# Editing a nanobody against a phage protein

The target is a phage protein: MTNFYALFKFKRTGTNFICTHVCYDKEQCEIMGETHERKWTDREFVQVIEARSYKHAEEIAIKNGWISPRKIDM

The starting nanobody, numbered sequentially along its chain: QVQLQESGGGLVQAGGSLRLSCAASGTRFSFKRSGWYRQAPGKEREFVATIEKGGITNYADSVKGRFTISRDNAKNTVYLQMNSLKPEDTAVYYCAVVEVIYTETPTETTYWGQGTQVTVSS

Backbone model:
């Protein structure tokens, strides 16, 4: 069973983050990302990550260099 | 399930215009590379135009100045405006979108439409 998580980028800093909202359909996650980008002008939608959980999505993103480990980001 | 549906093809006189449309379901065109390719009888499928995530466009030399690719994210549709058509433009035109699957082993998959026939008579 797999879920979908949206990755966003803060425009000012270029820092990526994963939205905690879980989606069960890839296209719905993409629509949510498009909608979020339109509503919140401080960020842009980057991509959808397919993962078993939020923590798994974080692991995938760190492995691929899309986000930094949380302690380093502070 | 990703599906692409082309429309707008047909028979047109040389010098005429056509506008092709590609509507998607199961995926969103925004933030993805998409484009148009064509295949004439007895030839390999060839690149026509692409539009990138950020809106940058690229064209084959044979169509520059005559064809325009565009994307309407609200309608989830990609277009190809074809002006000053020539008999050499006769082909089946295919829409494509590049989908990247972002999981532990990211992979790239290209989805294709069924094609729409464009025939340009002299």
């Amino acid at each position: 069973m797999t879920n979908f998580y949206a990755l966003f980028k803060f425009k000012r800093t270029g820092t990526n983050f994963i939205c905690t909202h879980v989606c069960y359909d890839k296209e719905q996650c993409e629509i949510m990302g498009e909608t979020h980008e339109r509503k919140w002008t401080d960020r842009e939608f980057v991509q959808v990550i397919e993962a078993r959980s939020y923590k798994h999505a974080e692991e995938i993103a760190i492995k691929n260099g899309w986000i930094s480990p949380r302690k380093i980001d502070m | 399930q990703v599906q692409l549906q082309e429309s707008g093809g047909g028979l047109v006189q040389a010098g005429g215009s056509l506008r092709l449309s590609c509507a998607a379901s199961g995926t969103r065109f925004s933030f993805k590379r998409s484009g148009w390719y064509r295949q004439a009888p007895g030839k390999e499928r060839e690149f026509v135009a692409t539009i990138e995530k950020g809106g940058i466009t690229n064209y084959a030399d044979s169509v520059k100045g005559r064809f325009t690719i565009s994307r309407d994210n609200a309608k989830n549709t990609v277009y190809l405006q074809m002006n000053s058509l020539k008999p050499e433009d006769t082909a089946v035109y295919y829409c494509a979108v590049v989908e990247v699957i972002y999981t532990e082993t990211p992979t790239e998959t290209t989805y294709w439409g069924q094609g729409t026939q464009v025939t340009v008579s002299s």

All structures and changes in binding described here are computed predictions, not experimental observations.

## E104Y

Glu104, in the binder's CDR3, hydrogen-bonds to target His56 and rests against both that ring and Ile60. With tyrosine here, the variant is predicted to bind worse. It cannot be placed reliably on the target, so any reason is tentative, but a bulky neutral ring may suit the histidine less well than a flexible carboxylate does.

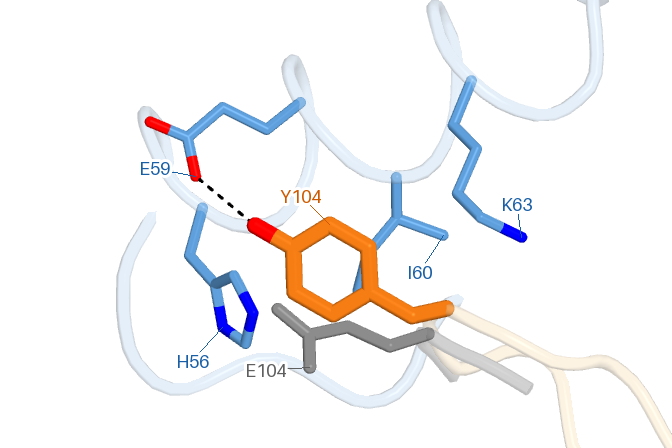
E104Y beside target His56, Glu59, Ile60 and Lys63, with the old side chain gray, the new one orange and target residues blue. Only one of the repeated predictions is pictured each time, with dashes for its possible hydrogen bonds; the text counts only contacts that most of the models share.

## E99N

This edit neutralizes CDR3's Glu99, which forms a salt bridge with target Lys26 while lying near the like charge of target Glu30. The variant ranks lower, and its binding geometry is uncertain. Giving up the attraction to the lysine probably costs more than easing the repulsion returns.

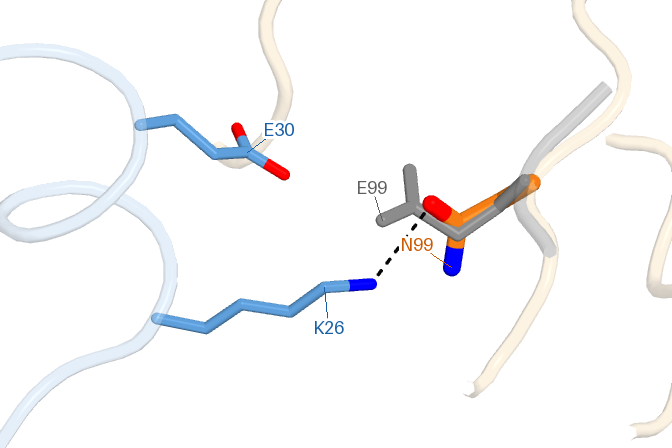
E99N with target Lys26 and Glu30.

## F31L and E99D

In CDR1, Phe31, which lies against target Glu30 and Phe45, becomes leucine, while Glu99, the partner of target Lys26, shortens to aspartate. The pair outperforms the parent sequence in silico, and both edits are carried forward.

Leu31 contacts target Phe45 and Val46, a natural hydrophobic match. Asp99 keeps the salt bridge and remains near target Glu30, and binder Lys32 is no longer close to the positive charge of target Lys26. Better packing, better charge placement or both could be responsible, so neither edit can take the credit alone.

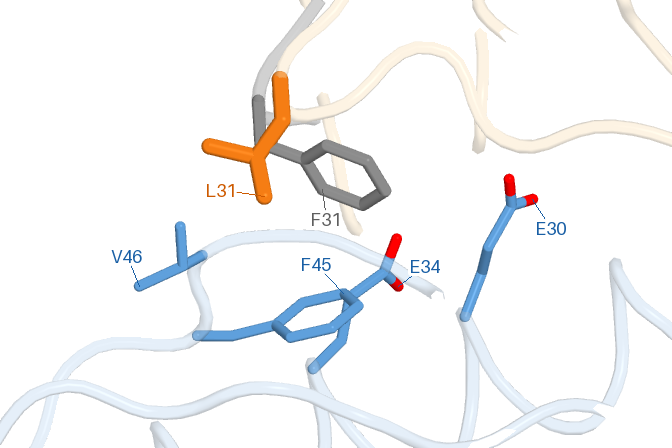
F31L among target Glu30, Glu34, Phe45 and Val46.

## G26N

Gly26 of CDR1 makes a backbone hydrogen bond to target Glu27. Asparagine in its place leaves the ranking essentially unchanged and is not kept. Asn26 only grazes Glu27, without the hydrogen bond, which suggests that this bond contributes little.

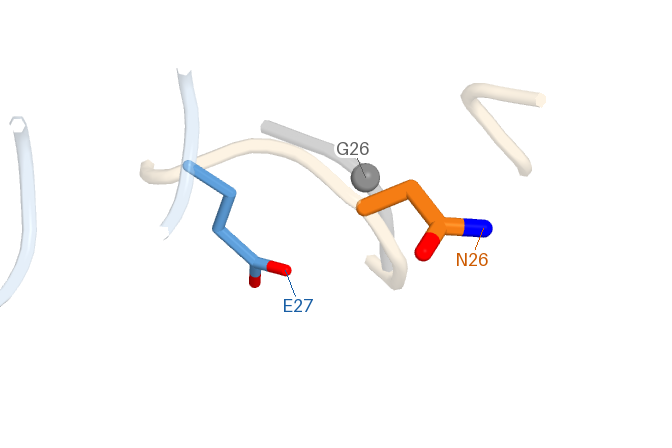
G26N next to target Glu27.

## R28N

Binder Arg28 lies along a target helix, touching Glu27, Glu30, Ile31 and Glu34, with a backbone hydrogen bond to Glu30 and a salt bridge to Glu34. Changing it to asparagine is expected to hurt badly. No dependable arrangement of the complex emerges. A short neutral amide presumably supplies neither the reach nor the positive charge that suits this acidic helix.

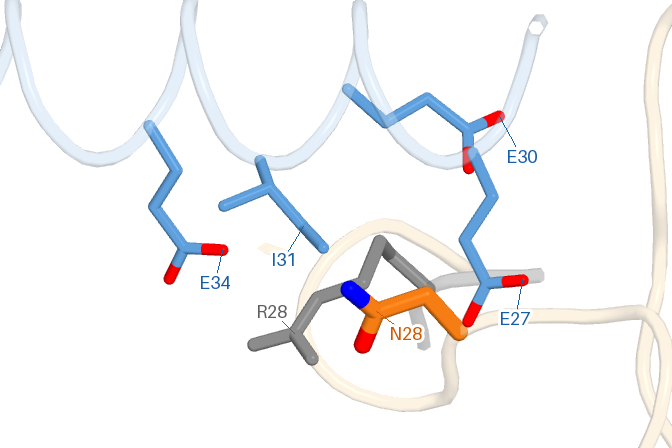
R28N against target Glu27, Glu30, Ile31 and Glu34.

## L31Y

Tyrosine replaces binder Leu31, which sits on target Phe45 and Val46. The variant is expected to be a weaker binder. Tyr31 keeps Phe45 and reaches target Glu37, touching it and forming a hydrogen bond, but it leaves Val46. Binder Thr103 also loses its hydrogen bond to the backbone of target Glu50. The new polar contact seems a poor trade for leucine's hydrophobic fit.

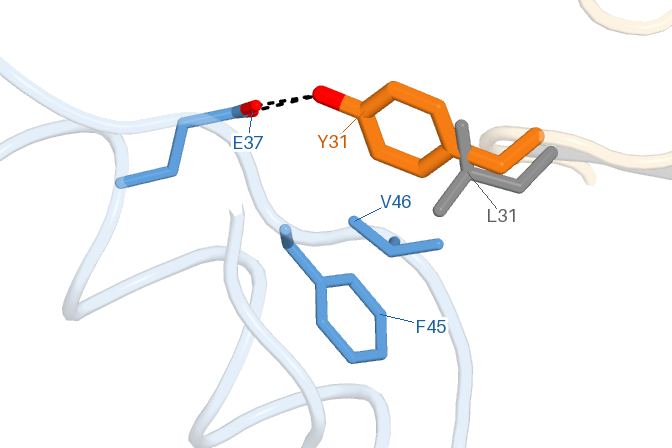
L31Y with target Glu37, Phe45 and Val46.

## T103S

Thr103 in CDR3 hydrogen-bonds to the backbone of target Glu50, and serine removes just its methyl group. This variant ranks higher and becomes the parent sequence.

Ser103 lacks that hydrogen bond and only brushes target Glu50, Ile60 and Asn64. Elsewhere, binder Ser30 settles against target Glu34, and binder Lys32 is again near target Lys26. These contacts do not readily explain the gain, though a smaller residue may let the loop seat more comfortably.

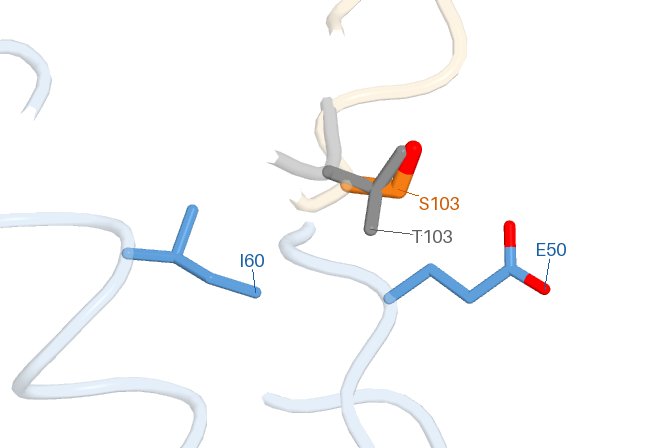
T103S near target Glu50 and Ile60.

## L31W

Here binder Leu31, in contact with target Phe45 and Val46, gives way to tryptophan. The variant underperforms in silico by a wide margin. Despite its size, Trp31 engages only Phase45. Like tyrosine and the original phenylalanine, it misses Val46, so the patch appears to accommodate leucine more easily than an aromatic ring.

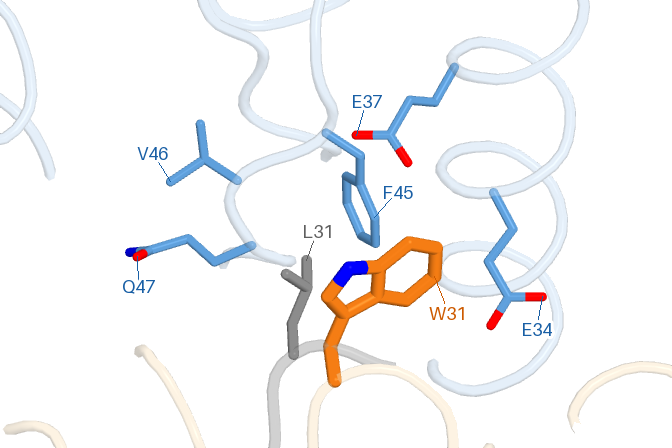
L31W among target Glu34, Glu37, Phe45, Val46 and Gln47.

## I101H

In the parent sequence, Ile101 of CDR3 leans on target Glu50. The histidine variant is predicted to bind better, and the edit is kept. His101 preserves the packing and adds a hydrogen bond to Glu50. The likely benefit is that the glutamate now has a polar partner where it previously met only hydrocarbon. Binder Lys32 also ends up clear of target Lys26, which may contribute.

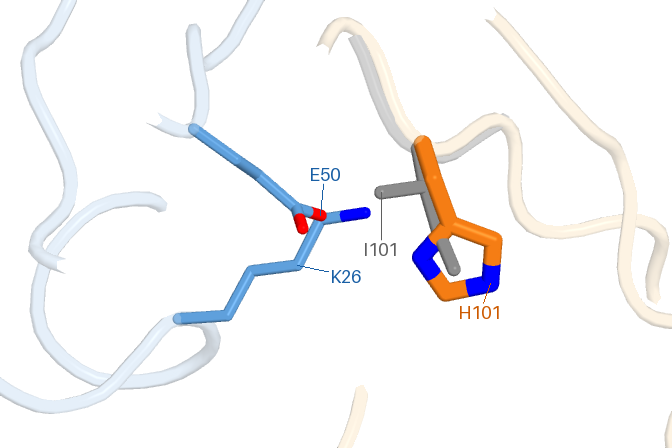
I101H with target Lys26 and Glu50.

## E104P

Binder Glu104, which at this stage rests only on target Ile60, becomes proline. The variant ranks far lower, with no trustworthy placement on the target. Proline restricts the backbone and removes its amide hydrogen, so it may distort CDR3. Since tyrosine also ranks lower here, the glutamate itself may matter more than its modest contact suggests.

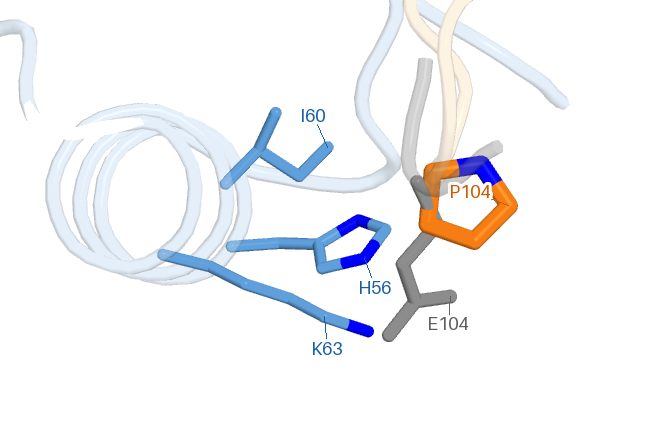
E104P beside target His56, Ile60 and Lys63.

## S103F

Binder Ser103 makes only glancing contact with target Glu50, Ile60 and Asn64. With phenylalanine there, the nanobody is expected to be a much weaker binder. Phe103 lies against target Thr2 and Glu50, and binder Ser30 gains a hydrogen bond to target Glu34, but binder Glu104 comes off target Ile60. The ring probably makes room for itself at the expense of the loop's fit.

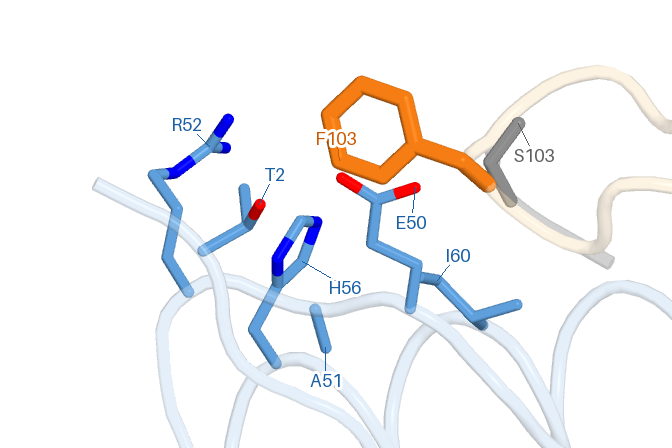
S103F among target Thr2, Glu50, Ala51, Arg52, His56 and Ile60.

## R28E and S103K

One edit reverses the charge of binder Arg28, which spans the acidic helix and pairs with target Glu34. The other puts lysine at binder Ser103, loosely adjacent to target Glu50, Ile60 and Asn64. Together they are expected to hurt severely, and the new contacts cannot be assigned. A glutamate facing target Glu27, Glu30 and Glu34 should be repelled, and lysine may be too long for position 103, but the effects are not separable.

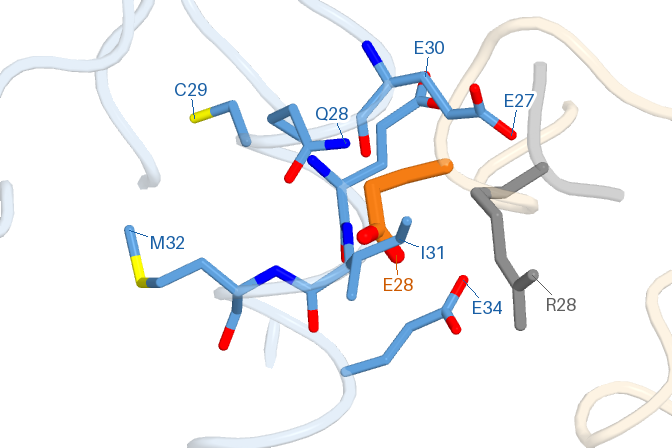
R28E, with the variant laid onto the earlier design's pose, beside target residues including Glu27, Glu30, Ile31 and Glu34.

## L31Y and Y102R

Binder Leu31, on target Phe45 and Val46, becomes tyrosine, and binder Tyr102 becomes arginine. Tyr102 lies against target Gln47, Val48 and Trp66 and shares a main-chain hydrogen bond with target Glu50. The combination is predicted to bind far worse.

Tyr31 touches target Glu34, Glu37 and Phe45 and hydrogen-bonds to Glu37, again abandoning Val46. Arg102 keeps Gln47, Trp66 and the main-chain bond and adds a hydrogen bond to Gln47, but loses Val48. Binder Ser30 also bonds to target Glu34. The added hydrogen bonds apparently cannot replace the packing on the valines, though arginine's share of the damage is unknown.

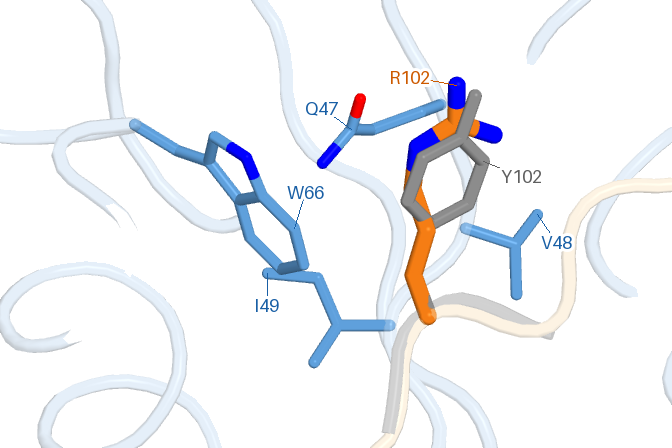
Y102R with target Gln47, Val48, Ile49 and Trp66.

## R28V and Y102R

Valine replaces binder Arg28, the salt-bridge partner of target Glu34, while arginine replaces binder Tyr102 on target Gln47, Val48 and Trp66. In silico, this variant greatly underperforms the parent sequence, and how it would sit on the target is unclear. Losing the long cation at position 28 could be enough, as R28N suggests, although neither of these edits is tested alone.

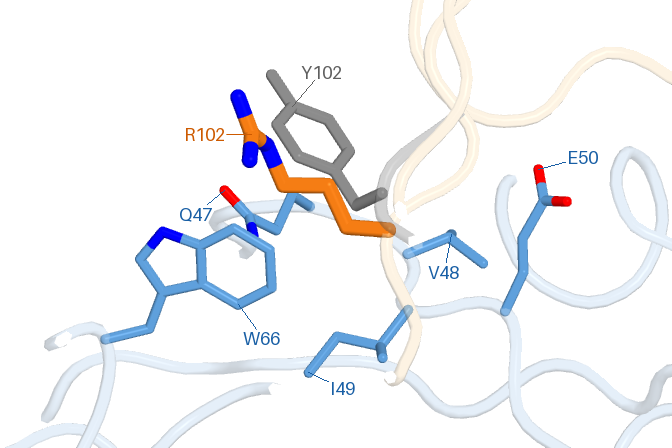
Y102R, with the variant overlaid on the earlier design's pose, near target Gln47, Val48, Ile49, Glu50 and Trp66.

## L31I and K32L

These edits change neighbors in CDR1: Leu31, which contacts target Phe45 and Val46, and Lys32, which forms a salt bridge with target Glu30. The variant ranks much lower and yields no reliable complex. Leucine cannot make that salt bridge, and isoleucine, which branches closer to the backbone, may fit the hydrophobic patch differently. Either could account for the drop.

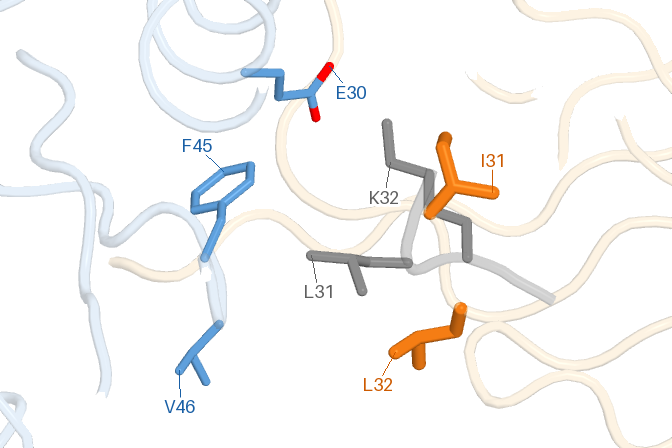
L31I and K32L, with the variant laid onto the earlier design's pose, beside target Glu30, Phe45 and Val46.

## G26P and Y102H

Proline takes the place of binder Gly26, with its backbone hydrogen bond to target Glu27, and histidine that of binder Tyr102, which covers target Gln47, Val48 and Trp66. The result is expected to be a far weaker binder, with a geometry too uncertain to read. Proline may force a bend in CDR1 that glycine and asparagine do not, and histidine offers a smaller, more polar ring. Their separate costs are unknown.

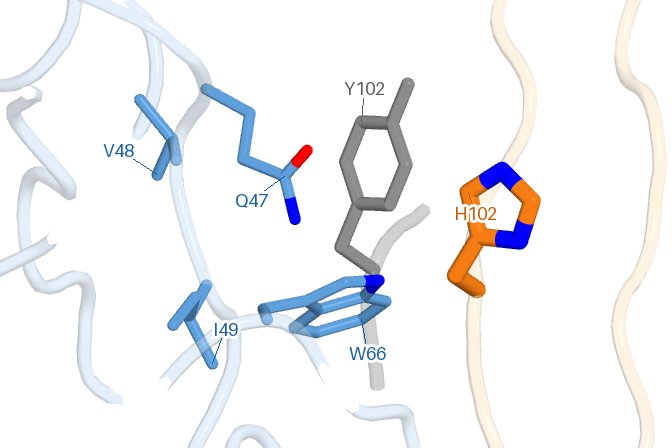
Y102H, with the variant overlaid on the earlier design's pose, against target Gln47, Val48, Ile49 and Trp66.

## S103L

Binder Ser103, just within reach of target Glu50, Ile60 and Asn64, changes to leucine. The edit is expected to hurt substantially. Leu103 presses on Glu50, while binder Ser30 and Lys53 gain hydrogen bonds to target Glu34 and the backbone of target Val46, respectively. The contacts alone do not account for the loss. Size is the likeliest explanation, since serine outranks threonine, leucine and phenylalanine here.

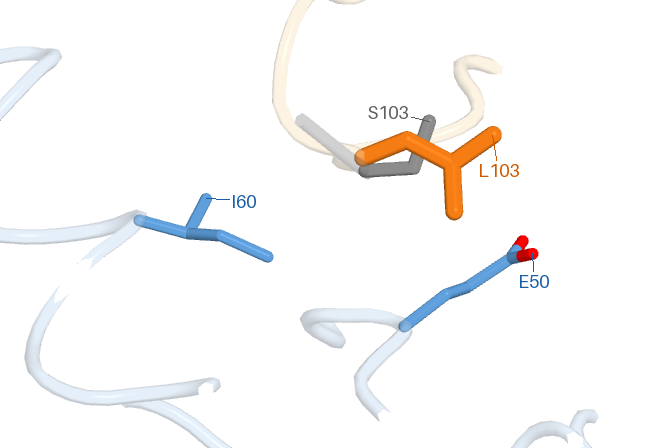
S103L near target Glu50 and Ile60.

## K32R

Binder Lys32 pairs with target Glu30, and arginine retains its positive charge. The variant is predicted to bind much worse. Arg32 keeps the salt bridge but lies near target Lys26. Binder Ser30 trades packing on target Glu34 for a hydrogen bond, binder Leu31 picks up target Glu30 and Glu34, and binder Tyr102 loses target Val48.

Repulsion from Lys26 is unlikely to be the whole story, since lysine sits near it too in the higher-ranking T103S variant. The larger guanidinium group may instead shift the fit of both loops.

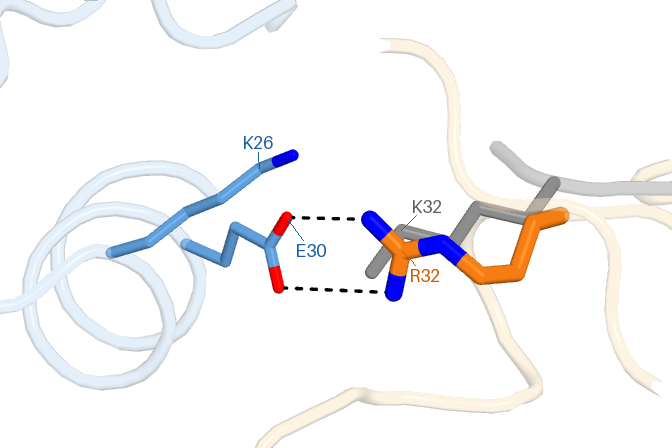
K32R with target Lys26 and Glu30.

## F31L, E99D, I101H and T103S together

The best design carries these four edits, has a confidently modelled interface and is predicted to bind far better than the starting nanobody.

Its sequence is: QVQLQESGGGLVQAGGSLRLSCAASGTRFSLKRSGWYRQAPGKEREFVATIEKGGITNYADSVKGRFTISRDNAKNTVYLQMNSLKPEDTAVYYCAVVDVHYSETPTETTYWGQGTQVTVSS

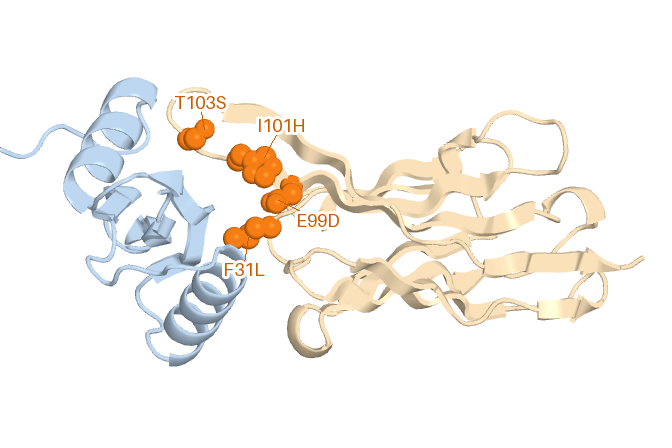
The whole final complex, with the target pale blue, the binder pale orange and side chains that differ from the start as orange spheres.

## What this target wants from a binder

Along the target helix running from Lys26 to Glu34, the predictions favor complementary charges of a particular shape. Binder Arg28 lies across the helix and pairs with Glu34, binder Lys32 pairs with Glu30, and an acid at binder position 99, aspartate in the best design, meets Lys26. Every variant that removes one of these charges ranks lower, and even arginine for lysine at position 32 is strongly disfavored.

On the target's strands, the predictions favor packing that reaches the valines: binder Leu31 on target Phe45 and Val46, and binder Tyr102 on target Gln47, Val48 and Trp66, with its main chain bonded to Glu50. The case for Tyr102 is less direct, because it is only ever changed alongside another residue. Around it in CDR3, the preference is for histidine at 101 to hydrogen-bond with target Glu50, a small serine at 103, and glutamate at 104 against target Ile60.

The predictions argue against tyrosine or tryptophan at binder position 31, bulk at 103, and tyrosine or proline at 104. They also favor preserving the overall fit over collecting hydrogen bonds, since several variants gain such bonds and still rank far lower.